Designing an antibody Fv against ribosomal protein L38

The target was eukaryotic 60S ribosomal protein L38, a small component of the large ribosomal subunit.

Target sequence: MPKQIHEIKDFLLTARRKDARSVRIKRAKGAVKFKVRCSRYLYTLCVHDADKANKLKQSLPPGLSVQEI

Starting Fv: VH: EVQLVESGGGLVQPGRSLTLSCGASGFTFSSYIMHWVRQAPGKGLEWVSGINSGGSTTGYADSVKGRFIISRDNAKNSLYLHMRSLTAEDTALYYCAKAVGAYYAPFGPMDYWGQGTLVTVSS VL: QSVLTQPPSVSAAPGQKVAISCSGSTSNILLFGVSWYQQFPGTAPKLLLYDDDKRASGIPDRFSGSKSGTSATLGITGLQTGDEAVYFCSTFDFDLNQQLFGGGTKLTVL

Predicted complex (target, then binder):
């Protein structure tokens, strides 16, 4: 079941969870969507600023599988 | 055996430029994030810059932004720090350091360090 | 003032234990793994711990790390005179987009 995250730092905390498995990044018109798969939920953050999206991408935990779509 | 050997330090006048080099061996250089870290005499560690494995992403401390450029040549197993507009505040021992594992950002913990090359900026 | 705050010095007797703190913020220690470095005079720093609590290769288990909120701690038990050194914490800061070092803590064993 998808869940919305509204803040970049909350997404980073979620991605640091022990049960976080992977992140998907999808670039679309006007936004970049980040989705972190945890055991129970898929958490989604929508980032509208391209510079902030790039900063978030490079700040993801090193142990996660990251796929750009 | 991982080895990192810094070179290019010396005495320079304020406002001048200097390029530091770090020769790497004993690991697959092109797979790792690399860092420059400096230490002024009698002072603590200051991170200066980092560069990702491919060279496409870099980071800088505020004290050096716009003046220093990190680069790497993976074919030569070499890391560089191009320093311009040097001031007395840049006087330090400059370390080359290798990050632990592969990371996406130009950051990460540093498991191997060189012995440093001394830069003295003085009139 | 370093963004990551460490006490300037700590001391304890051989065989005792110490804790060295590293205080940060919601933009750094809360979000990212903390690493710890040991530095003897005239030598390069040596990695002790990374990702908060993972020991680097060859580091004995009397060195341990922990994190609570925006504060990280290096614990050293069974202190030896050879542990006298300066200890630095380090982590990434999201707002600054920079790797940070704490100001360092000098450990005296006496």
């Amino acid at each position: 079941m998808p869940k919305q995250i509204h803040e970049i730092k909350d997404f980073l905390l979620t991605a640091r969870r022990k049960d976080a498995r992977s992140v998907r990044i999808k670039r679309a018109k006007g936004a970049v969507k980040f989705k972190v798969r945890c055991s129970r939920y898929l958490y989604t953050l929508c980032v509208h600023d391209a510079d902030k999206a790039n900063k978030l991408k490079q700040s993801l935990p090193p142990g996660l599988s990251v796929q750009e779509i | 055996e991982v080895q990192l050997v810094e070179s290019g330090g010396g005495l320079v006048q304020p406002g001048r430029s200097l390029t530091l080099s770090c020769g790497a061996s004993g690991f697959t250089f092109s797979s790792y994030i690399m860092h420059w870290v400096r230490q002024a005499p009698g002072k603590g560690l200051e991170w200066v810059s980092g560069i990702n494995s491919g060279g496409s992403t870099t980071g800088y401390a505020d004290s050096v932004k716009g003046r220093f450029i990190i680069s790497r040549d993976n074919a030569k197993n070499s890391l560089y720090l191009h320093m311009r507009s040097l001031t007395a505040e840049d006087t330090a021992l400059y370390y080359c350091a290798k990050a632990v594992g592969a990371y996406y950002a130009p950051f990460g913990p540093m498991d191997y360090w060189g012995q440093g090359t001394l830069v003295t900026v003085s009139s | 003032q370093s963004v990551l705050t460490q006490p300037p010095s700590v001391s304890a007797a051989p065989g005792q234990k110490v804790a060295i703190s590293c205080s940060g913020s919601t933009s750094n220690i809360l979000l990212f793994g903390v690493s710890w470095y040991q530095q003897f005079p005239g030598t390069a720093p040596k990695l002790l711990l990374y990702d908060d609590d993972k020991r680097a290769s060859g580091i004995p288990d009397r060195f341990s790390g922990s994190k609570s909120g925006t504060s990280a701690t290096l614990g050293i038990t069974g202190l030896q005179t050879g542990d006298e050194a300066v200890y630095f914490c380090s982590t990434f800061d999201f707002d600054l987009n920079q790797q940070l070092f704490g100001g360092g803590t000098k450990l005296t064993v006496l």

The site spanned two helical stretches of the target, I8 to R16 and K52 to S59, together with the following loop and strand residue V66. It mixed hydrophobic side chains with basic and neutral polar ones. Numbering runs sequentially along each chain, not by an antibody scheme, and binder residues are marked VH or VL. All structures were computed, and each effect came from comparing predicted interfaces, with nothing measured. Each round modified the incumbent, the best design up to then.

1. The replacements were VH T57Q and VL T26M/F94E. The threonines grazed target Q58 and K9 respectively, while VL F94 packed against target I8, L12, K55 and S59. For this variant, the predicted strength of binding shrank sharply. No reliable pose emerged. Putting a charge against hydrophobic I8 and L12 was a plausible cause, though untested alone.

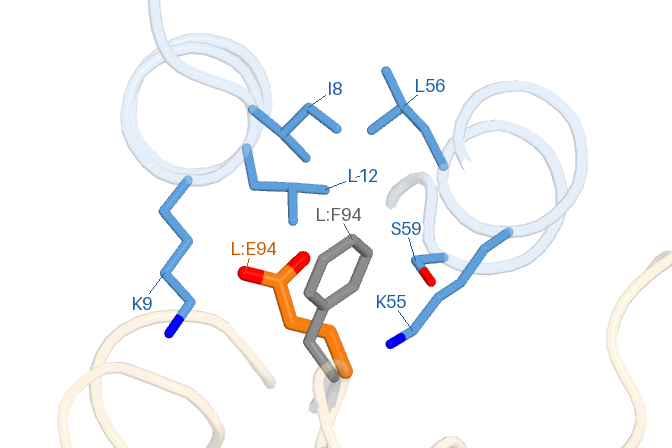
VL F94E overlaid on the incumbent's pose near target I8, L12 and K55, with the old side chain gray, the new orange and target residues blue. These views use one predicted model apiece and draw its polar contacts as dashes; the discussion ignores those that don't recur across predictions.

2. Next came VH F107Y and VL F92Q/D95E. VH F107 had no steady contact, VL F92 brushed target S59, and VL D95 formed a salt bridge with target K9 and a backbone hydrogen bond to K55. The predicted affinity far exceeded the incumbent's, and all three were carried forward. VL Q92 hydrogen-bonded to S59, VH Y107 grazed target Q58, and VL E95 kept only the K55 bond. Giving the serine a polar partner probably helped.

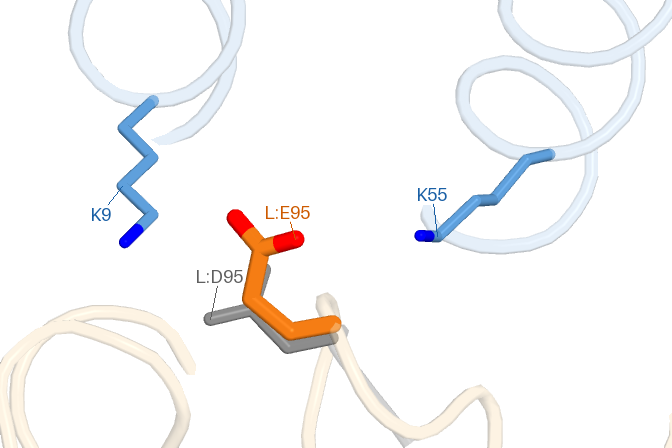
VL D95E with target K9 and K55.

3. This round combined VH A102L with VL L30F/L31K. VH A102 rested on target P62, and VL L30 grazed target L13. VL L31 packed against target K9, L12 and L13, its backbone bonding to R16. Engineered into the incumbent, the set greatly loosened predicted binding. The complex could not be modelled confidently; lysine presumably suited a leucine patch flanked by positive charges poorly.

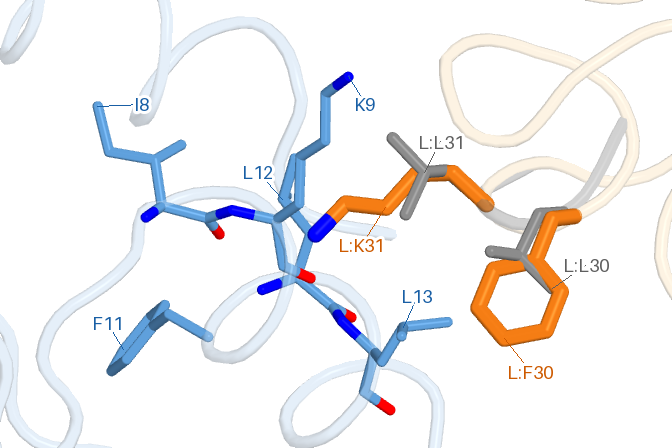
VL L31K/L30F overlaid on the incumbent's pose near target K9, L12 and L13.

4. The replacements were VH Y104F and VL L30T/E95N. VH Y104 contacted target K57, Q58, L60 and V66 and hydrogen-bonded to the P61 backbone; VL L30 grazed target L13, and VL E95 bonded to K55. Against the incumbent, the prediction was far worse. VH F104 retained only K57 and V66, VL N95 lost the K55 bond, and VL L31 lost its R16 bond. These losses may have added up, but none was isolated.

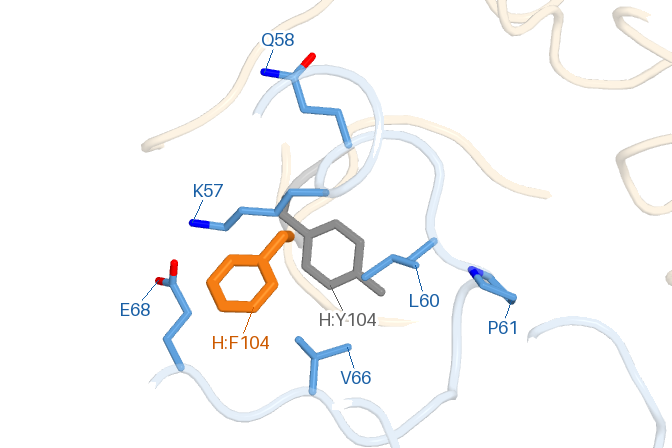
VH Y104F with target K57, L60, P61 and V66.

5. VH T57Q was paired with VL L31W/F32Y. VH T57 now packed on target Q58, VL L31 on the L12/L13 patch, and VL F32 on R16 and S59. In this variant, the binder's predicted hold was much weaker. No dependable pose was found, perhaps because tryptophan was too large for the leucine's place.

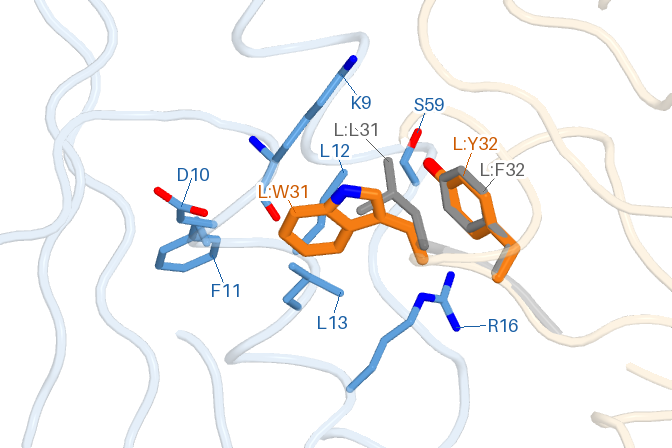
VL L31W/F32Y overlaid on the incumbent's pose near target L12, L13, R16 and S59.

6. Next were VH A102R and VL T26D/F32E, at positions touching target P62, K9 (lightly), and R16 and S59, respectively. The predicted strength of binding fell steeply. The pose was uncertain, leaving no contacts to explain the result, although arginine would have brought bulk and positive charge to an already basic site.

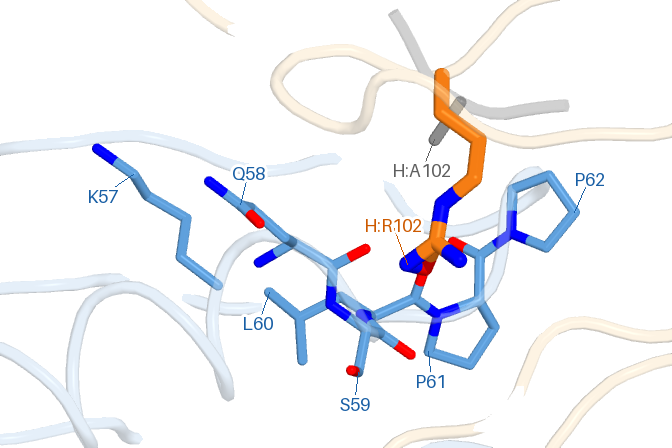
VH A102R near target Q58, P61 and P62.

7. This round tried VH A105G and VL F32H/D51E. VH A105 grazed target Q58, VL F32 lay against R16 and S59, and VL D51 had no steady contact. The predicted affinity exceeded the incumbent's, and the set was kept. VL H32 hydrogen-bonded to S59, while VL E51 formed a salt bridge with R16 and packed on target P62. Glutamate's extra methylene probably supplied the reach. VH Y107 also settled against Q58, and VH Y104 bonded to the target L64 backbone.

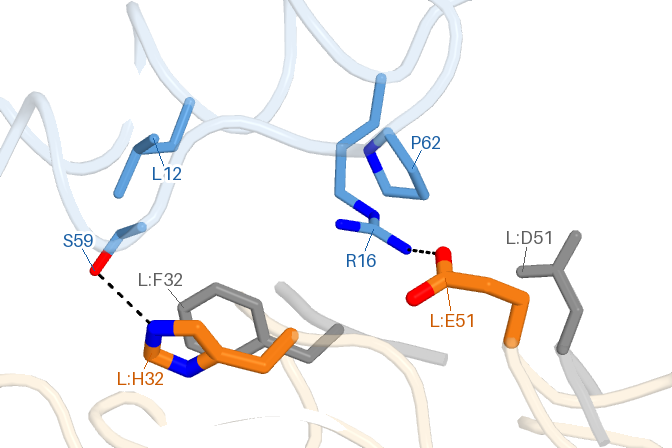
VL F32H/D51E with target R16, S59 and P62.

8. The replacements were VH Y104L and VL Q99R. VH Y104 packed on target L60 and V66 besides bonding to L64; VL Q99 had no steady contact. Engineered into the incumbent, the pair tightened predicted binding and was retained. VH L104 packed on target K57 and V66, while VL R99 remained without a partner. The contacts did not explain the gain, but the tyrosine's hydroxyl was evidently dispensable here.

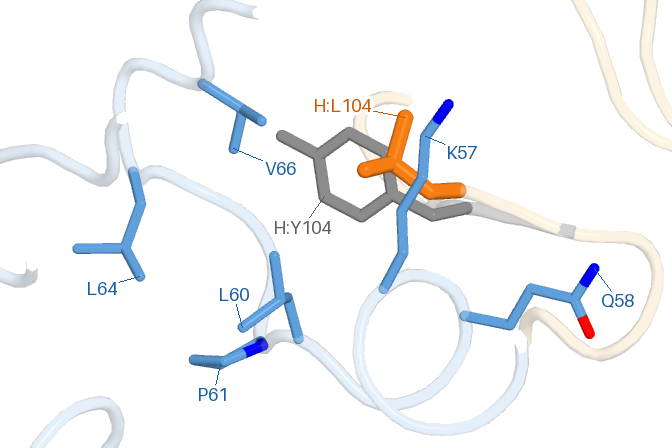
VH Y104L with target K57, L60, L64 and V66.

9. VH T57D was combined with VL Q92W. VH T57 brushed target Q58, and VL Q92 hydrogen-bonded to S59 and the Q58 backbone. The modelled result was far worse than the incumbent's. VH D57 gained a bond to Q58, but VL W92 made neither of glutamine's bonds, and VL H32 lost S59. Disrupting this polar cluster probably outweighed the gain.

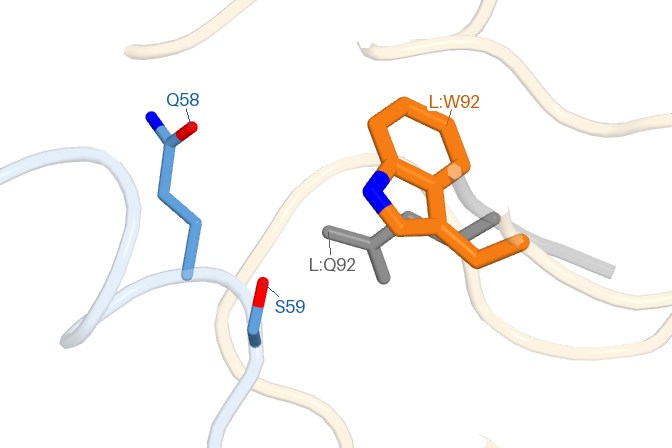
VL Q92W with target Q58 and S59.

10. VH G105A and VL H32F/E51D restored three starting residues. VH G105 grazed target Q58, VL H32 bonded to S59, and VL E51 engaged R16 and P62. The binder's predicted hold became much weaker. VL D51 scarcely reached R16, and both hydrogen bonds to S59 vanished. A regained salt bridge from VL E95 to target K9 did not compensate, supporting the reading of round 7.

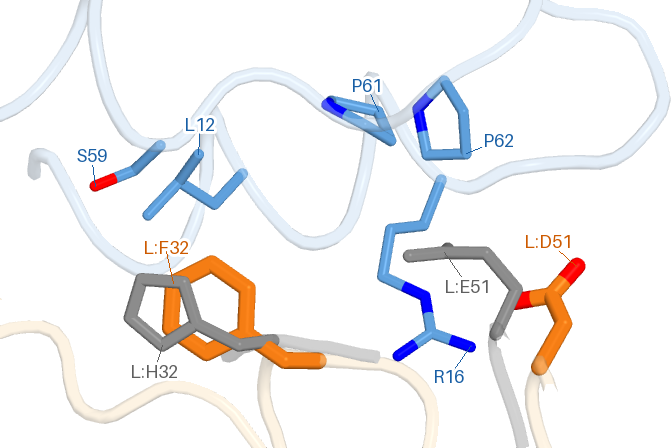
VL H32F/E51D with target R16, S59 and P62.

11. Next came VH L104R and VL L31I/E51L. VH L104 touched target K57 and V66, VL L31 the K9/L12/L13 patch, and VL E51 both R16 and P62. For this variant, predicted binding strength dropped markedly. VL I31 kept the leucine's contacts, but VL L51 could not form the salt bridge, VH R104 left K57, and VL H32 lost its S59 bond. Removing an acid and adding a base probably suited this positive surface badly.

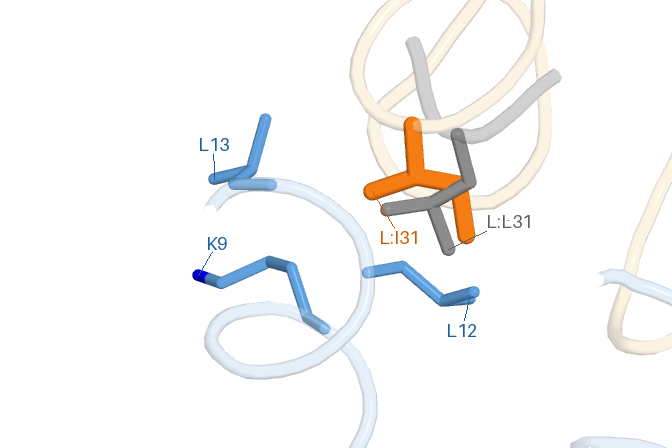
VL L31I with target K9, L12 and L13.

12. The replacements were VL L30N/L31P/Q92R. The leucines covered target L13 and its surroundings, and the glutamine bonded to Q58 and S59. The predicted affinity trailed the incumbent's by far. No credible pose remained. Both hydrophobic packing and the polar cluster were likely disturbed, and proline may have bent CDR-L1.

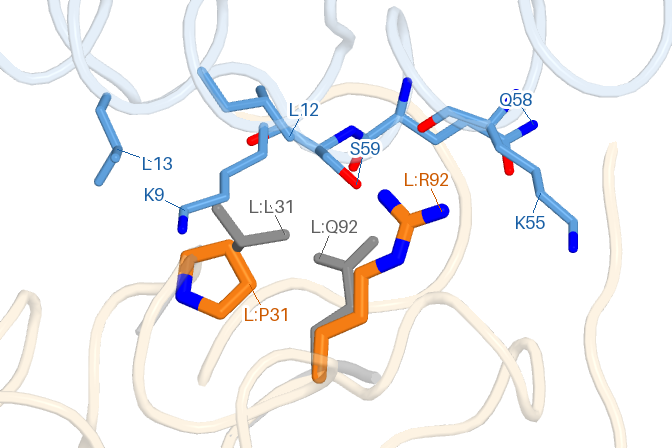
VL L31P/Q92R overlaid on the incumbent's pose near target L12, L13, Q58 and S59.

13. This round tried VL H32Y/E95Y/N97E. VL H32 bonded to target S59, while VL E95 bonded to K55 and VL N97 packed against it. Together they greatly loosened predicted binding. VL Y32 kept the S59 bond and VL E97 gained a salt bridge with K55, but VL Y95 lost its K55 bond and VL Q92 lost both of its bonds. The larger rings may have displaced the glutamine.

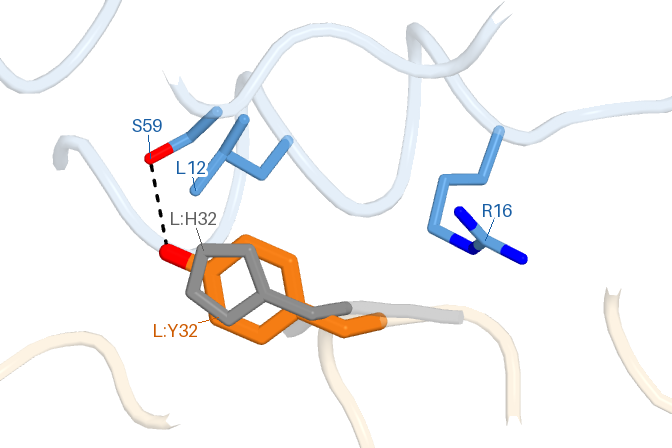
VL H32Y with target L12, R16 and S59.

14. VH Y103F/G105Y/Y107R altered CDR-H3, where VH Y103 packed on target P62, VH G105 grazed Q58 and VH Y107 packed on Q58. Relative to the incumbent, the prediction was far poorer. VH F103 kept P62, VH Y105 packed on target K57 and Q58, and VH R107 hydrogen-bonded to Q58. Yet VL Q92 lost its S59 bond, so the added bulk may have shifted the fit.

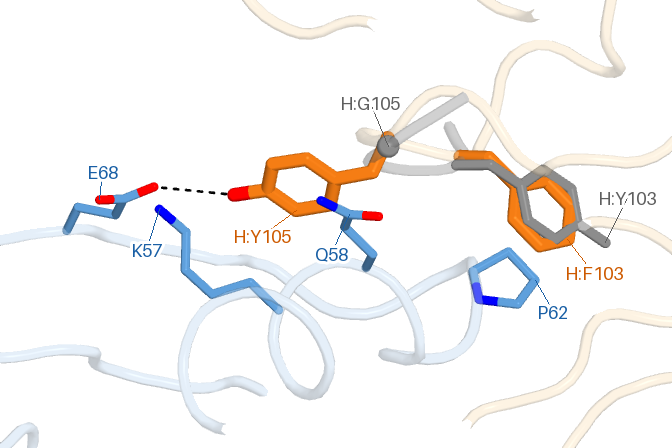
VH G105Y/Y103F with target K57, Q58 and P62.

15. The replacements were VH Y103W and VL L31F/E95T, at positions contacting target P62, the K9/L12/L13 patch and K55, respectively. The predicted hold on the target was much weaker. No pose was trustworthy. As in rounds 3 and 5, a larger residue at VL 31 was suspect, though never tested alone.

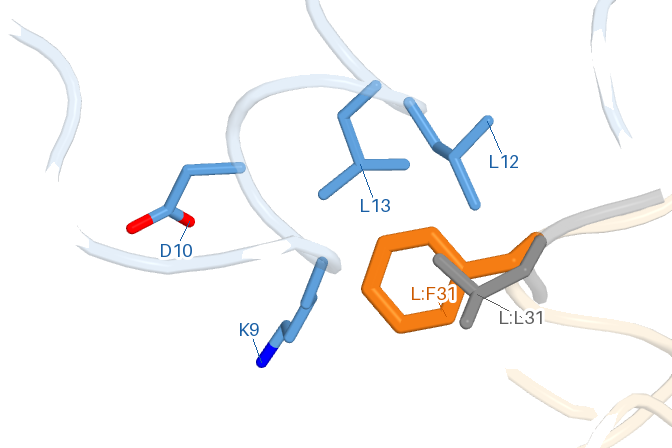
VL L31F overlaid on the incumbent's pose near target K9, L12 and L13.

The best design was that of round 8, carrying VH Y104L/A105G/F107Y and VL F32H/D51E/F92Q/D95E/Q99R. Its modelled interface was confident, and its predicted binding far surpassed that of the start.

Final Fv: VH: EVQLVESGGGLVQPGRSLTLSCGASGFTFSSYIMHWVRQAPGKGLEWVSGINSGGSTTGYADSVKGRFIISRDNAKNSLYLHMRSLTAEDTALYYCAKAVGAYLGPYGPMDYWGQGTLVTVSS VL: QSVLTQPPSVSAAPGQKVAISCSGSTSNILLHGVSWYQQFPGTAPKLLLYEDDKRASGIPDRFSGSKSGTSATLGITGLQTGDEAVYFCSTQDFELNQRLFGGGTKLTVL

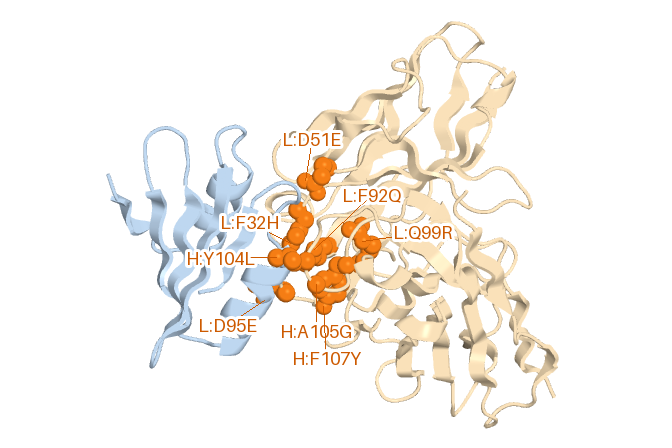
The final complex, with the target pale blue, the binder pale orange and side chains differing from the start as orange spheres.

Because replacements always came in groups, the preferences of individual positions remained inferences. The predictions favored hydrophobic cover on the target's first helix: leucines at VL 30 and 31 against the L12/L13 patch, and phenylalanine at VL 94 against I8 and K55. They favored histidine at VL 32 and glutamine at VL 92 as hydrogen-bond partners for target S59, and glutamate at VL 51, long enough to reach R16. VL E95 and N97 engaged target K55. In VH, the preferred arrangement put tyrosines at 103 and 107 against target P62 and Q58, leucine at 104 against K57 and V66, and a small residue at 105. The predictions disfavored sets that put bulk or charge at VL 31, an acid at VL 94 or new positive charge at contact positions, and those that gained contacts elsewhere at the expense of the bonds to S59.